# Binder variants against a UPF0033 domain-containing protein

The target was a UPF0033 domain-containing protein from Gammaproteobacteria.

Target sequence: MSDAVLRPEACDAELDASGLNCPLPLLKAKMELNRLASGAVLKVISTDAGSQRDFRTFARLAGHELLHEEVEAGIYRYWLRKA

Starting minibinder sequence: SLSKEEERRALKEEIMDMIRFLRRHFEEMVESGMSRKRRLRLAKEYVDFLEEFIKEAKEEGVDVKELEKMLEEFKEEIENQ

Modelled complex:
């Protein structure tokens, strides 16, 4: 089994938004993405369950690509490629 | 890439948008009937969040006078709700 299939893609920046309540993780991620070049990957860590809907909706509407998401023990992780 | 002046202007505009977004979000909490105790606790978190971005922008050389005024208006709205 290939590690590439089971692992998140490499990231160019990481944002720890744990402990923040909705919608703060999304707002922080938007700020970080604005500083990145097109094609760059931002990894976001959140502990707010509402962030799943927020990041899925945000990626779709802004045209960013949600490469991968995972949930483990209340920790949500998102990999977003900037359009 | 952007010049330093353009970067500072963009940062200021981004924080202005964040303040507007959080004010609307707070208004939605009021309209939905969220208890005053709970919405004030969340609103305090939103204010602290905005203050940190304003502080960082000031350190980057942004003129934060308008941002501080917008934040004070938000604080007044929170107190009046």
């Amino acid at each position: 089994m290939s590690d590439a299939v089971l692992r998140p893609e490499a990231c160019d920046a990481e944002l720890d938004a744990s402990g923040l309540n909705c919608p703060l993780p999304l707002l922080k991620a938007k700020m970080e993405l604005n500083r990145l070049a097109s094609g760059a990957v931002l990894k976001v860590i959140s502990t707010d369950a509402g962030s799943q809907r927020d990041f899925r909706t945000f990626a779709r509407l802004a045209g960013h690509e949600l490469l991968h998401e995972e949930v483990e023990a209340g920790i949500y992780r998102y990999w977003l490629r900037k359009a | 890439s952007l010049s330093k002046e353009e970067e500072r202007r963009a940062l200021k505009e981004e924080i202005m948008d964040m303040i507007r977004f959080l004010r609307r979000h707070f208004e939605e909490m009021v309209e939905s009937g969220m208890s005053r105790k709970r919405r004030l606790r969340l609103a305090k978190e939103y204010v602290d969040f905005l203050e940190e971005f304003i502080k960082e922008a000031k350190e980057e050389g942004v003129d934060v006078k308008e941002l501080e005024k917008m934040l004070e208006e938000f604080k007044e709205e929170i107190e009046n709700q």

None of these binders was made or assayed, and all structures and binding outcomes are computed predictions.

(1) Predicted binding to the target under M18F/L42I/F53Q was improved over the starting sequence. In the binder's first helix, Met18 had contacted only target Met31, whereas Phe18 lay against Leu27, Lys30 and Met31. In the second helix, Ile42 kept the contact with target Asn21, and Gln53 gave up most of the packing on Met31. Binder Glu14 gained a salt bridge to target Lys30, while Glu45 lost its packing on Leu24. The broader reach of the Phe18 ring may explain the gain, although it was not tested alone. This variant became the parent sequence.

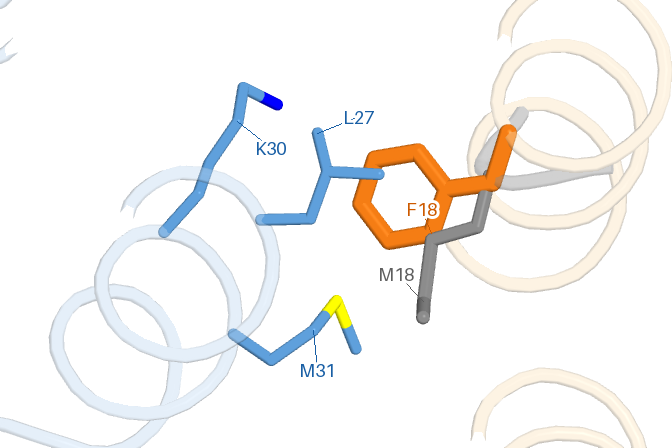
M18F is shown with the old side chain in gray, the new one in orange, and target Leu27, Lys30 and Met31 in blue. These views use one predicted model apiece and draw its polar contacts as dashes; the text counts only contacts that most of the models share.

(2) E14D/F21I greatly raised the predicted affinity. In the first helix, Asp14 kept the salt bridge to target Lys30 and the hydrogen bond to Asn34 but no longer rested on Met31. Ile21 only grazed target Pro23 and Leu27, against which Phe21 had packed, and binder Glu45 stopped packing on target Asn21 while still hydrogen-bonding to it. These reduced contacts did not explain the gain. The variant became the parent sequence.

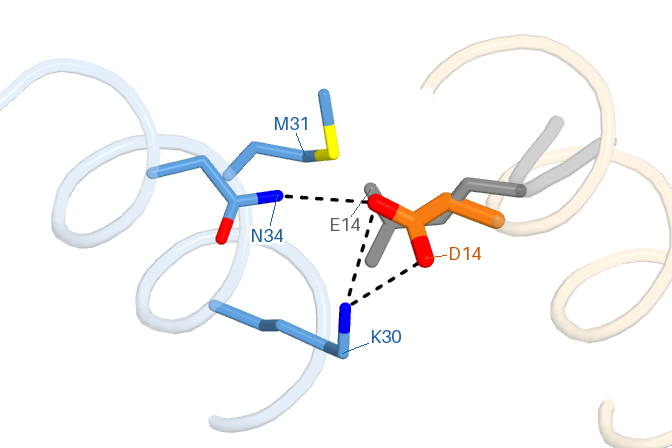
E14D is shown with target Lys30, Met31 and Asn34.

(3) D14A/E45F/E52M was computed to be far worse than the parent sequence, and no reliable pose was obtained. Ala14 could not supply the polar bonds to target Lys30 and Asn34, nor Phe45 the hydrogen bonds to the backbone and side chain of target Asn21. Either loss plausibly mattered more than replacing binder Glu52, which had only brushed target Lys28.

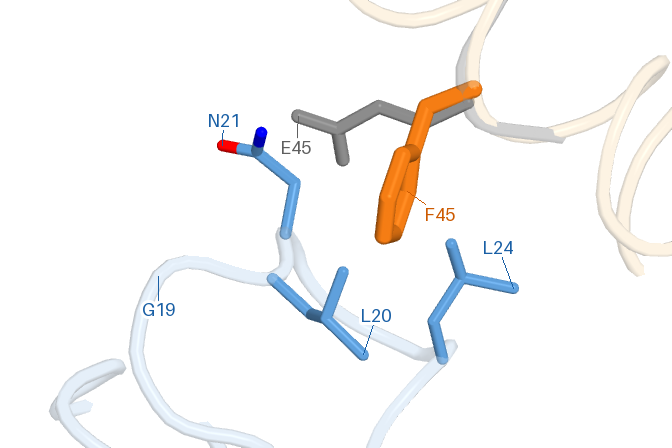
E45F is overlaid on the parent pose, with target Gly19, Leu20, Asn21 and Leu24.

(4) Modelled binding under F18I/F49Q/Q53V was severely impaired, and the binder could not be placed with confidence. In the parent sequence, Phe18 had covered target Leu27, Lys30 and Met31, while Phe49 met Leu24, Leu27 and Lys28 from the second helix. Removing both rings probably stripped away much of the nonpolar packing around target Leu27.

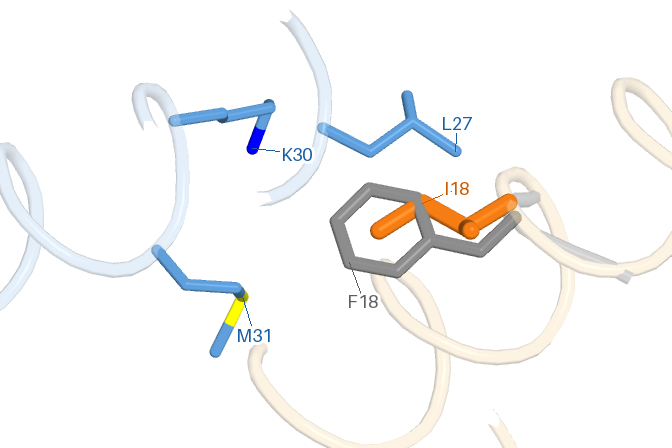
F18I is overlaid on the parent pose, with target Leu27, Lys30 and Met31.

(5) L11I/E45Y/Q53M sharply lowered the expected affinity and left the pose uncertain. Binder Leu11 and Gln53 had made only marginal contact with target Met31. The likelier cause was therefore Tyr45, whose rigid ring may have been unable to reproduce the glutamate's hydrogen bonds to Asn21 in the target loop.

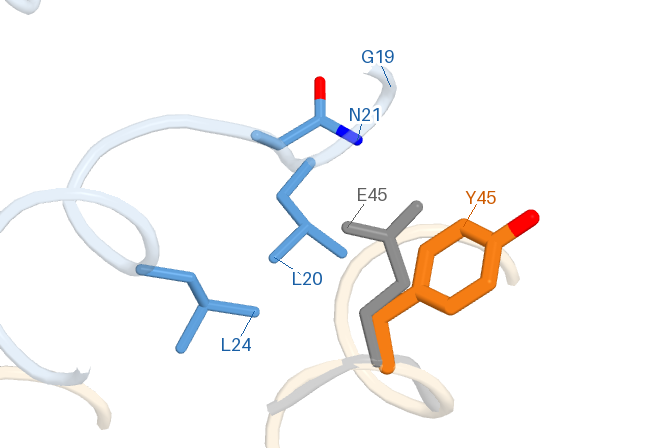
E45Y is overlaid on the parent pose, with target Gly19, Leu20, Asn21 and Leu24.

(6) Against the parent sequence, D14E/L22W/E45I was predicted to be far worse, with no dependable pose. Binder Leu22 had fitted against target Pro23, Leu24 and Leu27, where tryptophan may have been too large, and the Ile45 side chain could not hydrogen-bond to target Asn21. Glu14 had already made polar contacts in earlier designs and seemed a less likely cause.

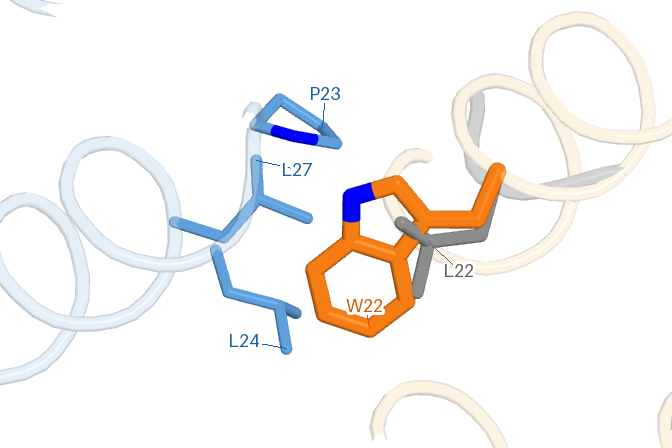
L22W is overlaid on the parent pose, with target Pro23, Leu24 and Leu27.

(7) Predicted binding under L11E/E45S was impaired. Glu11 lost the faint contact that Leu11 had made with target Met31. Ser45 only grazed target Leu24 and formed neither hydrogen bond to Asn21, suggesting that a polar side chain here also needed enough length to reach the loop.

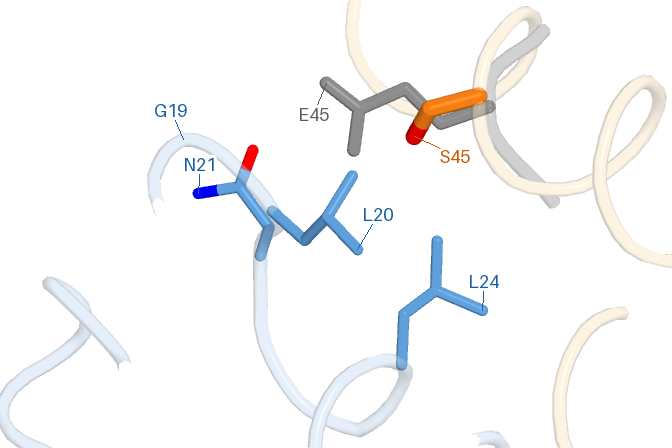
E45S is shown with target Gly19, Leu20, Asn21 and Leu24.

(8) F18N/L22T lowered the computed affinity. Asn18 still touched target Leu27 and hydrogen-bonded to Lys30, but lost the ring's packing on Lys30 and Met31. Thr22 scarcely reached target Pro23, Leu24 and Leu27. The salt bridge to target Lys30 passed from binder Asp14 to Asp17, while Asp14 settled against target Met31 and Ile21 against target Pro23. These adjustments apparently did not compensate for the two lost hydrophobic side chains.

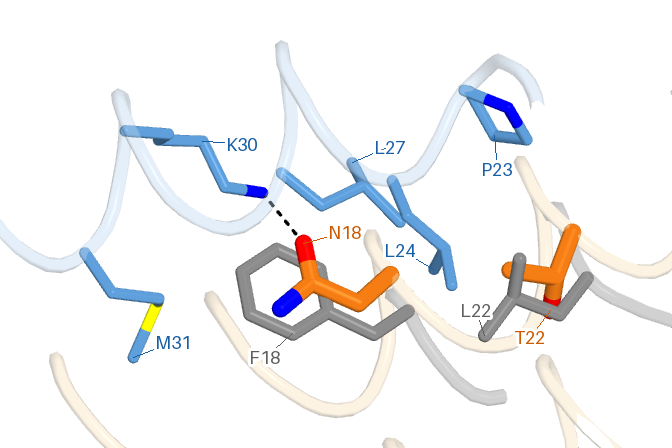
F18N/L22T is shown with target Pro23, Leu24, Leu27, Lys30 and Met31.

(9) I42V/E52R was modelled as worse than the parent sequence. Val42 contacted target Asn21 as Ile42 had. Arg52, however, placed a positive charge near target Lys28, which Glu52 had lightly touched. Repulsion was a reasonable explanation, though an effect of the smaller valine could not be excluded.

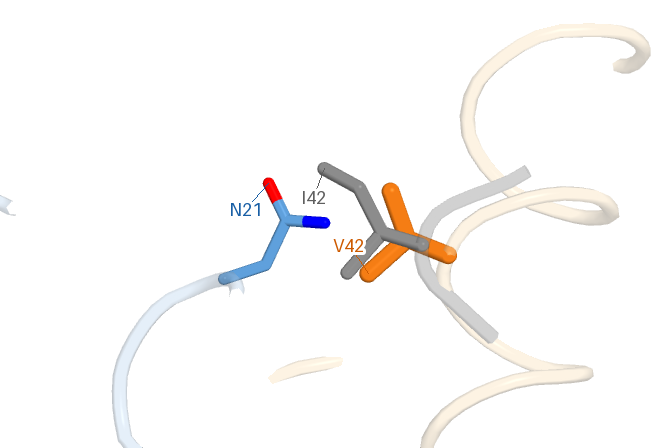
I42V is shown with target Asn21.

(10) Expected binding under I21N/E45L was greatly impaired, and no trustworthy pose emerged. Binder Ile21 had only skimmed target Pro23 and Leu27, whereas Glu45 had been hydrogen-bonded to target Asn21. Leucine has no polar side-chain group, so the result again suggested that the target loop needed a hydrogen-bonding partner.

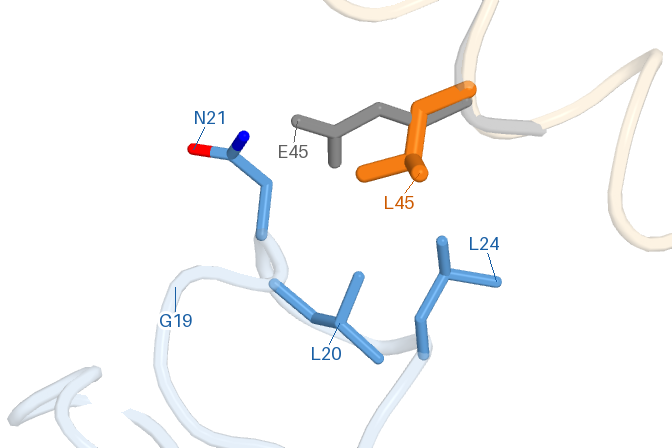
E45L is overlaid on the parent pose, with target Gly19, Leu20, Asn21 and Leu24.

(11) F18Y/L22Q/H25M strongly reduced the predicted affinity and left the binding mode unresolved. The substitutions fell on successive turns of the first helix, which had covered the target from Pro23 to Met31. Tyr18 and Gln22 added polar groups facing a largely nonpolar surface, and Met25 removed the ring that had rested on target Pro23. Any of these could have contributed.

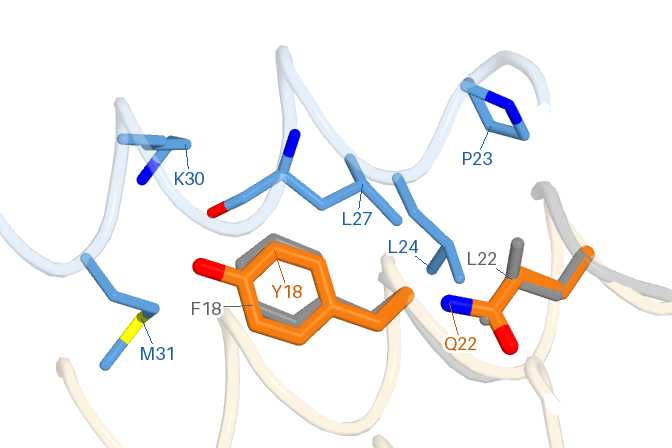
F18Y/L22Q is overlaid on the parent pose, with target Pro23, Leu24, Leu27, Lys30 and Met31.

(12) Relative to the parent sequence, D14T/F49W was computed to be far worse and could not be positioned reliably. Thr14 lacked the charge for a salt bridge to target Lys30. Trp49 remained aromatic but may have been too bulky for the site of Phe49 against target Leu24, Leu27 and Lys28.

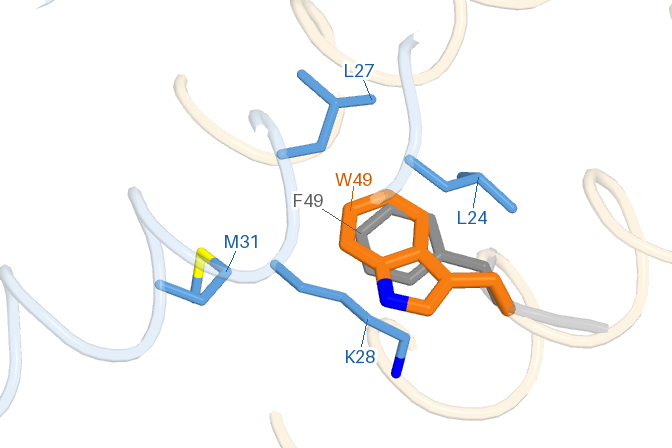
F49W is overlaid on the parent pose, with target Leu24, Leu27, Lys28 and Met31.

(13) Modelled binding under I21V/L22N was impaired. Val21 packed against target Pro23, which Ile21 had only brushed, but Asn22 retained little of the leucine's contact with Pro23, Leu24 and Leu27. As with threonine, a small polar residue at binder position 22 seemed to leave this hydrophobic patch poorly covered.

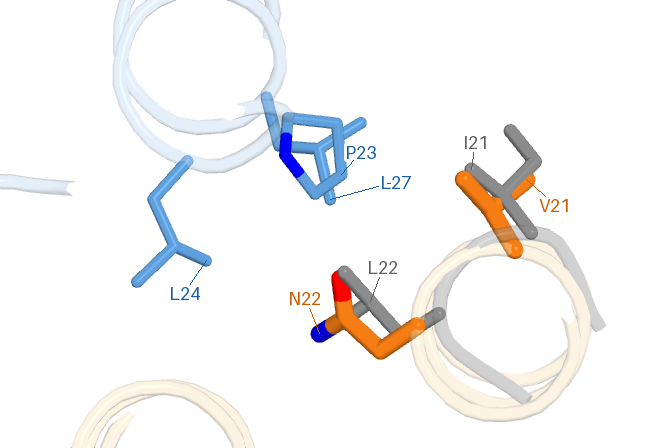
I21V/L22N is shown with target Pro23, Leu24 and Leu27.

(14) L11F/I42F/E45F greatly lowered the expected affinity, and the complex could not be modelled with confidence. Binder Ile42 and Glu45 had both engaged target Asn21, while Leu11 lay at the margin near target Met31. Two phenyl rings may have crowded the target loop, and neither could replace the glutamate's hydrogen bonds.

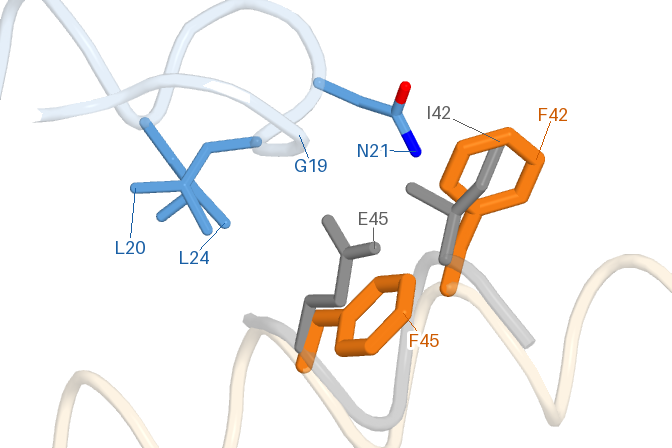
I42F/E45F is shown with target Gly19, Leu20, Asn21 and Leu24.

(15) H25M/E45Y/Q53I was predicted to be far worse than the parent sequence, and the binder adopted a different pose. Met25 lay against target Leu26 and Asp54, whereas His25 had met Pro23. Tyr45 only grazed target Cys22 and Pro23, and Ile53 made no persistent contact. Losing both the histidine's packing and the hydrogen bonds to target Asn21 may have released the original orientation.

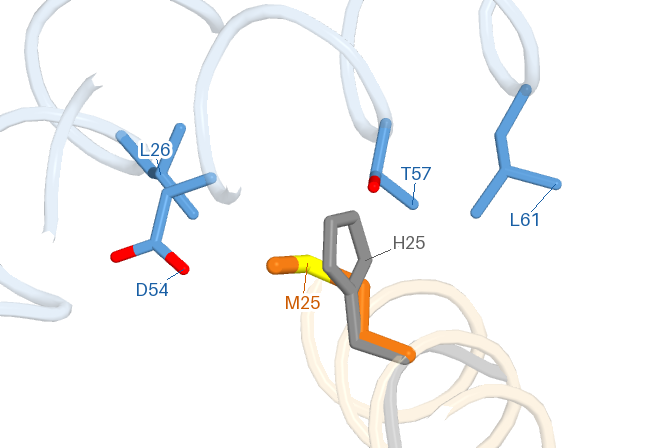
H25M is shown with the parent binder overlaid on the new pose, beside target Leu26, Asp54, Thr57 and Leu61.

(16) Computed binding under D14E/R38K/E45Q was improved. Gln45 gave up the hydrogen bond to the side chain of target Asn21, but bonded to the backbone of both Gly19 and Asn21 and packed against Leu20. Unlike a carboxylate, an amide can donate as well as accept hydrogen bonds, which may suit exposed loop backbone. Glu14 kept the bond to target Asn34 without the Lys30 salt bridge, and Lys38, like Arg38, made no lasting contact. Gln45 was thus a plausible source of the gain, though it was not isolated. All three substitutions entered the parent sequence.

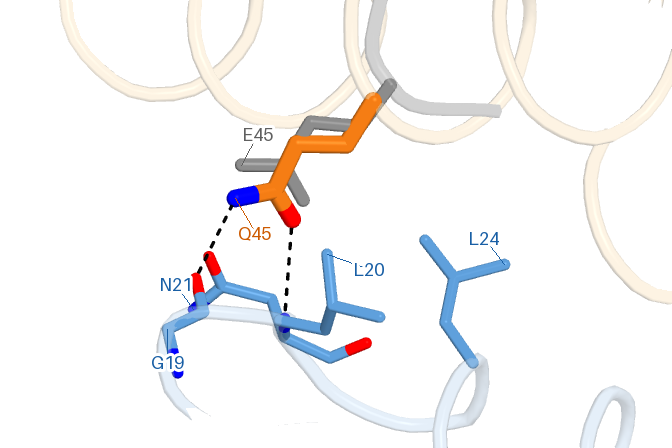
E45Q is shown with target Gly19, Leu20, Asn21 and Leu24.

(17) L11K/I21E/L22F sharply reduced the modelled affinity. Phe22 contacted target Pro23, Leu24 and Leu27 as leucine had, Glu21 brought a charge against nonpolar Pro23, and Lys11 lost the slight contact with Met31. Elsewhere, binder Glu14 lost its hydrogen bond to target Asn34, Phe18 its packing on Lys30, and Glu56 its salt bridge to Arg35, although Phe49 gained contact with Met31. The added bulk or altered charges may have shifted the binder enough to loosen that end of the interface.

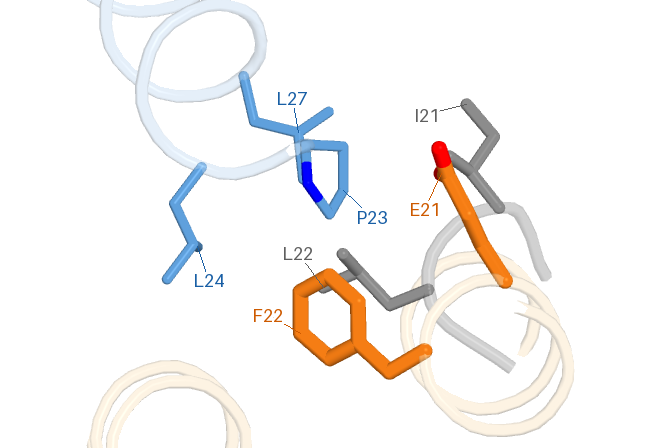
I21E/L22F is shown with target Pro23, Leu24 and Leu27.

(18) Compared with the parent sequence, E14L/I42H was predicted to be worse. Leu14 exchanged the hydrogen bond to target Asn34 for packing on Met31. His42 still lay against target Asn21, to which binder Gln45 gained a further hydrogen bond. The lost polar contact at position 14 may have outweighed these additions, or histidine may have fitted less well than isoleucine.

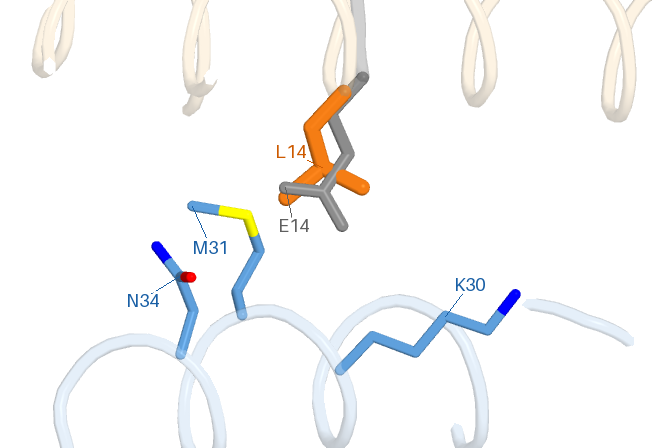
E14L is shown with target Lys30, Met31 and Asn34.

Variant 16 ranked highest overall, with a confidently modelled interface and far better predicted binding than the starting sequence. It carried M18F/F21I/R38K/L42I/E45Q/F53Q, position 14 having returned to glutamate.

Final sequence: SLSKEEERRALKEEIMDFIRILRRHFEEMVESGMSRKKRLRIAKQYVDFLEEQIKEAKEEGVDVKELEKMLEEFKEEIENQ

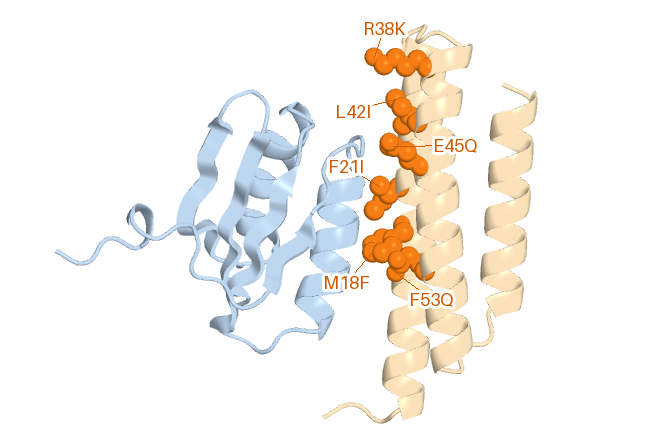
The final complex is shown with the target in pale blue, the binder in pale orange, and side chains that differ from the start as orange spheres.

The predictions favored a hydrophobic binder face over target Pro23, Leu24, Leu27 and Met31, built from Phe18, Leu22 and Phe49, with His25 resting on Pro23. At the target loop, they favored a long polar side chain at binder position 45, glutamine in the best design, beside isoleucine at 42. Binder Tyr46, which was never varied, hydrogen-bonded to the backbone of target Cys22 and packed against Cys22, Pro23 and Leu24. At the other end, the preferred designs had aspartate or glutamate at position 14 to meet target Asn34, and in the best design the unvaried Glu56 paired with target Arg35.

Because substitutions were always combined, preferences at single positions remain inferences. The predictions most consistently disfavored aliphatic or aromatic residues at binder position 45. They also weighed against serine there, polar or aromatic replacements for Leu22, the tested replacements for Phe18 and Phe49, uncharged residues at position 14, and a positive charge beside target Lys28.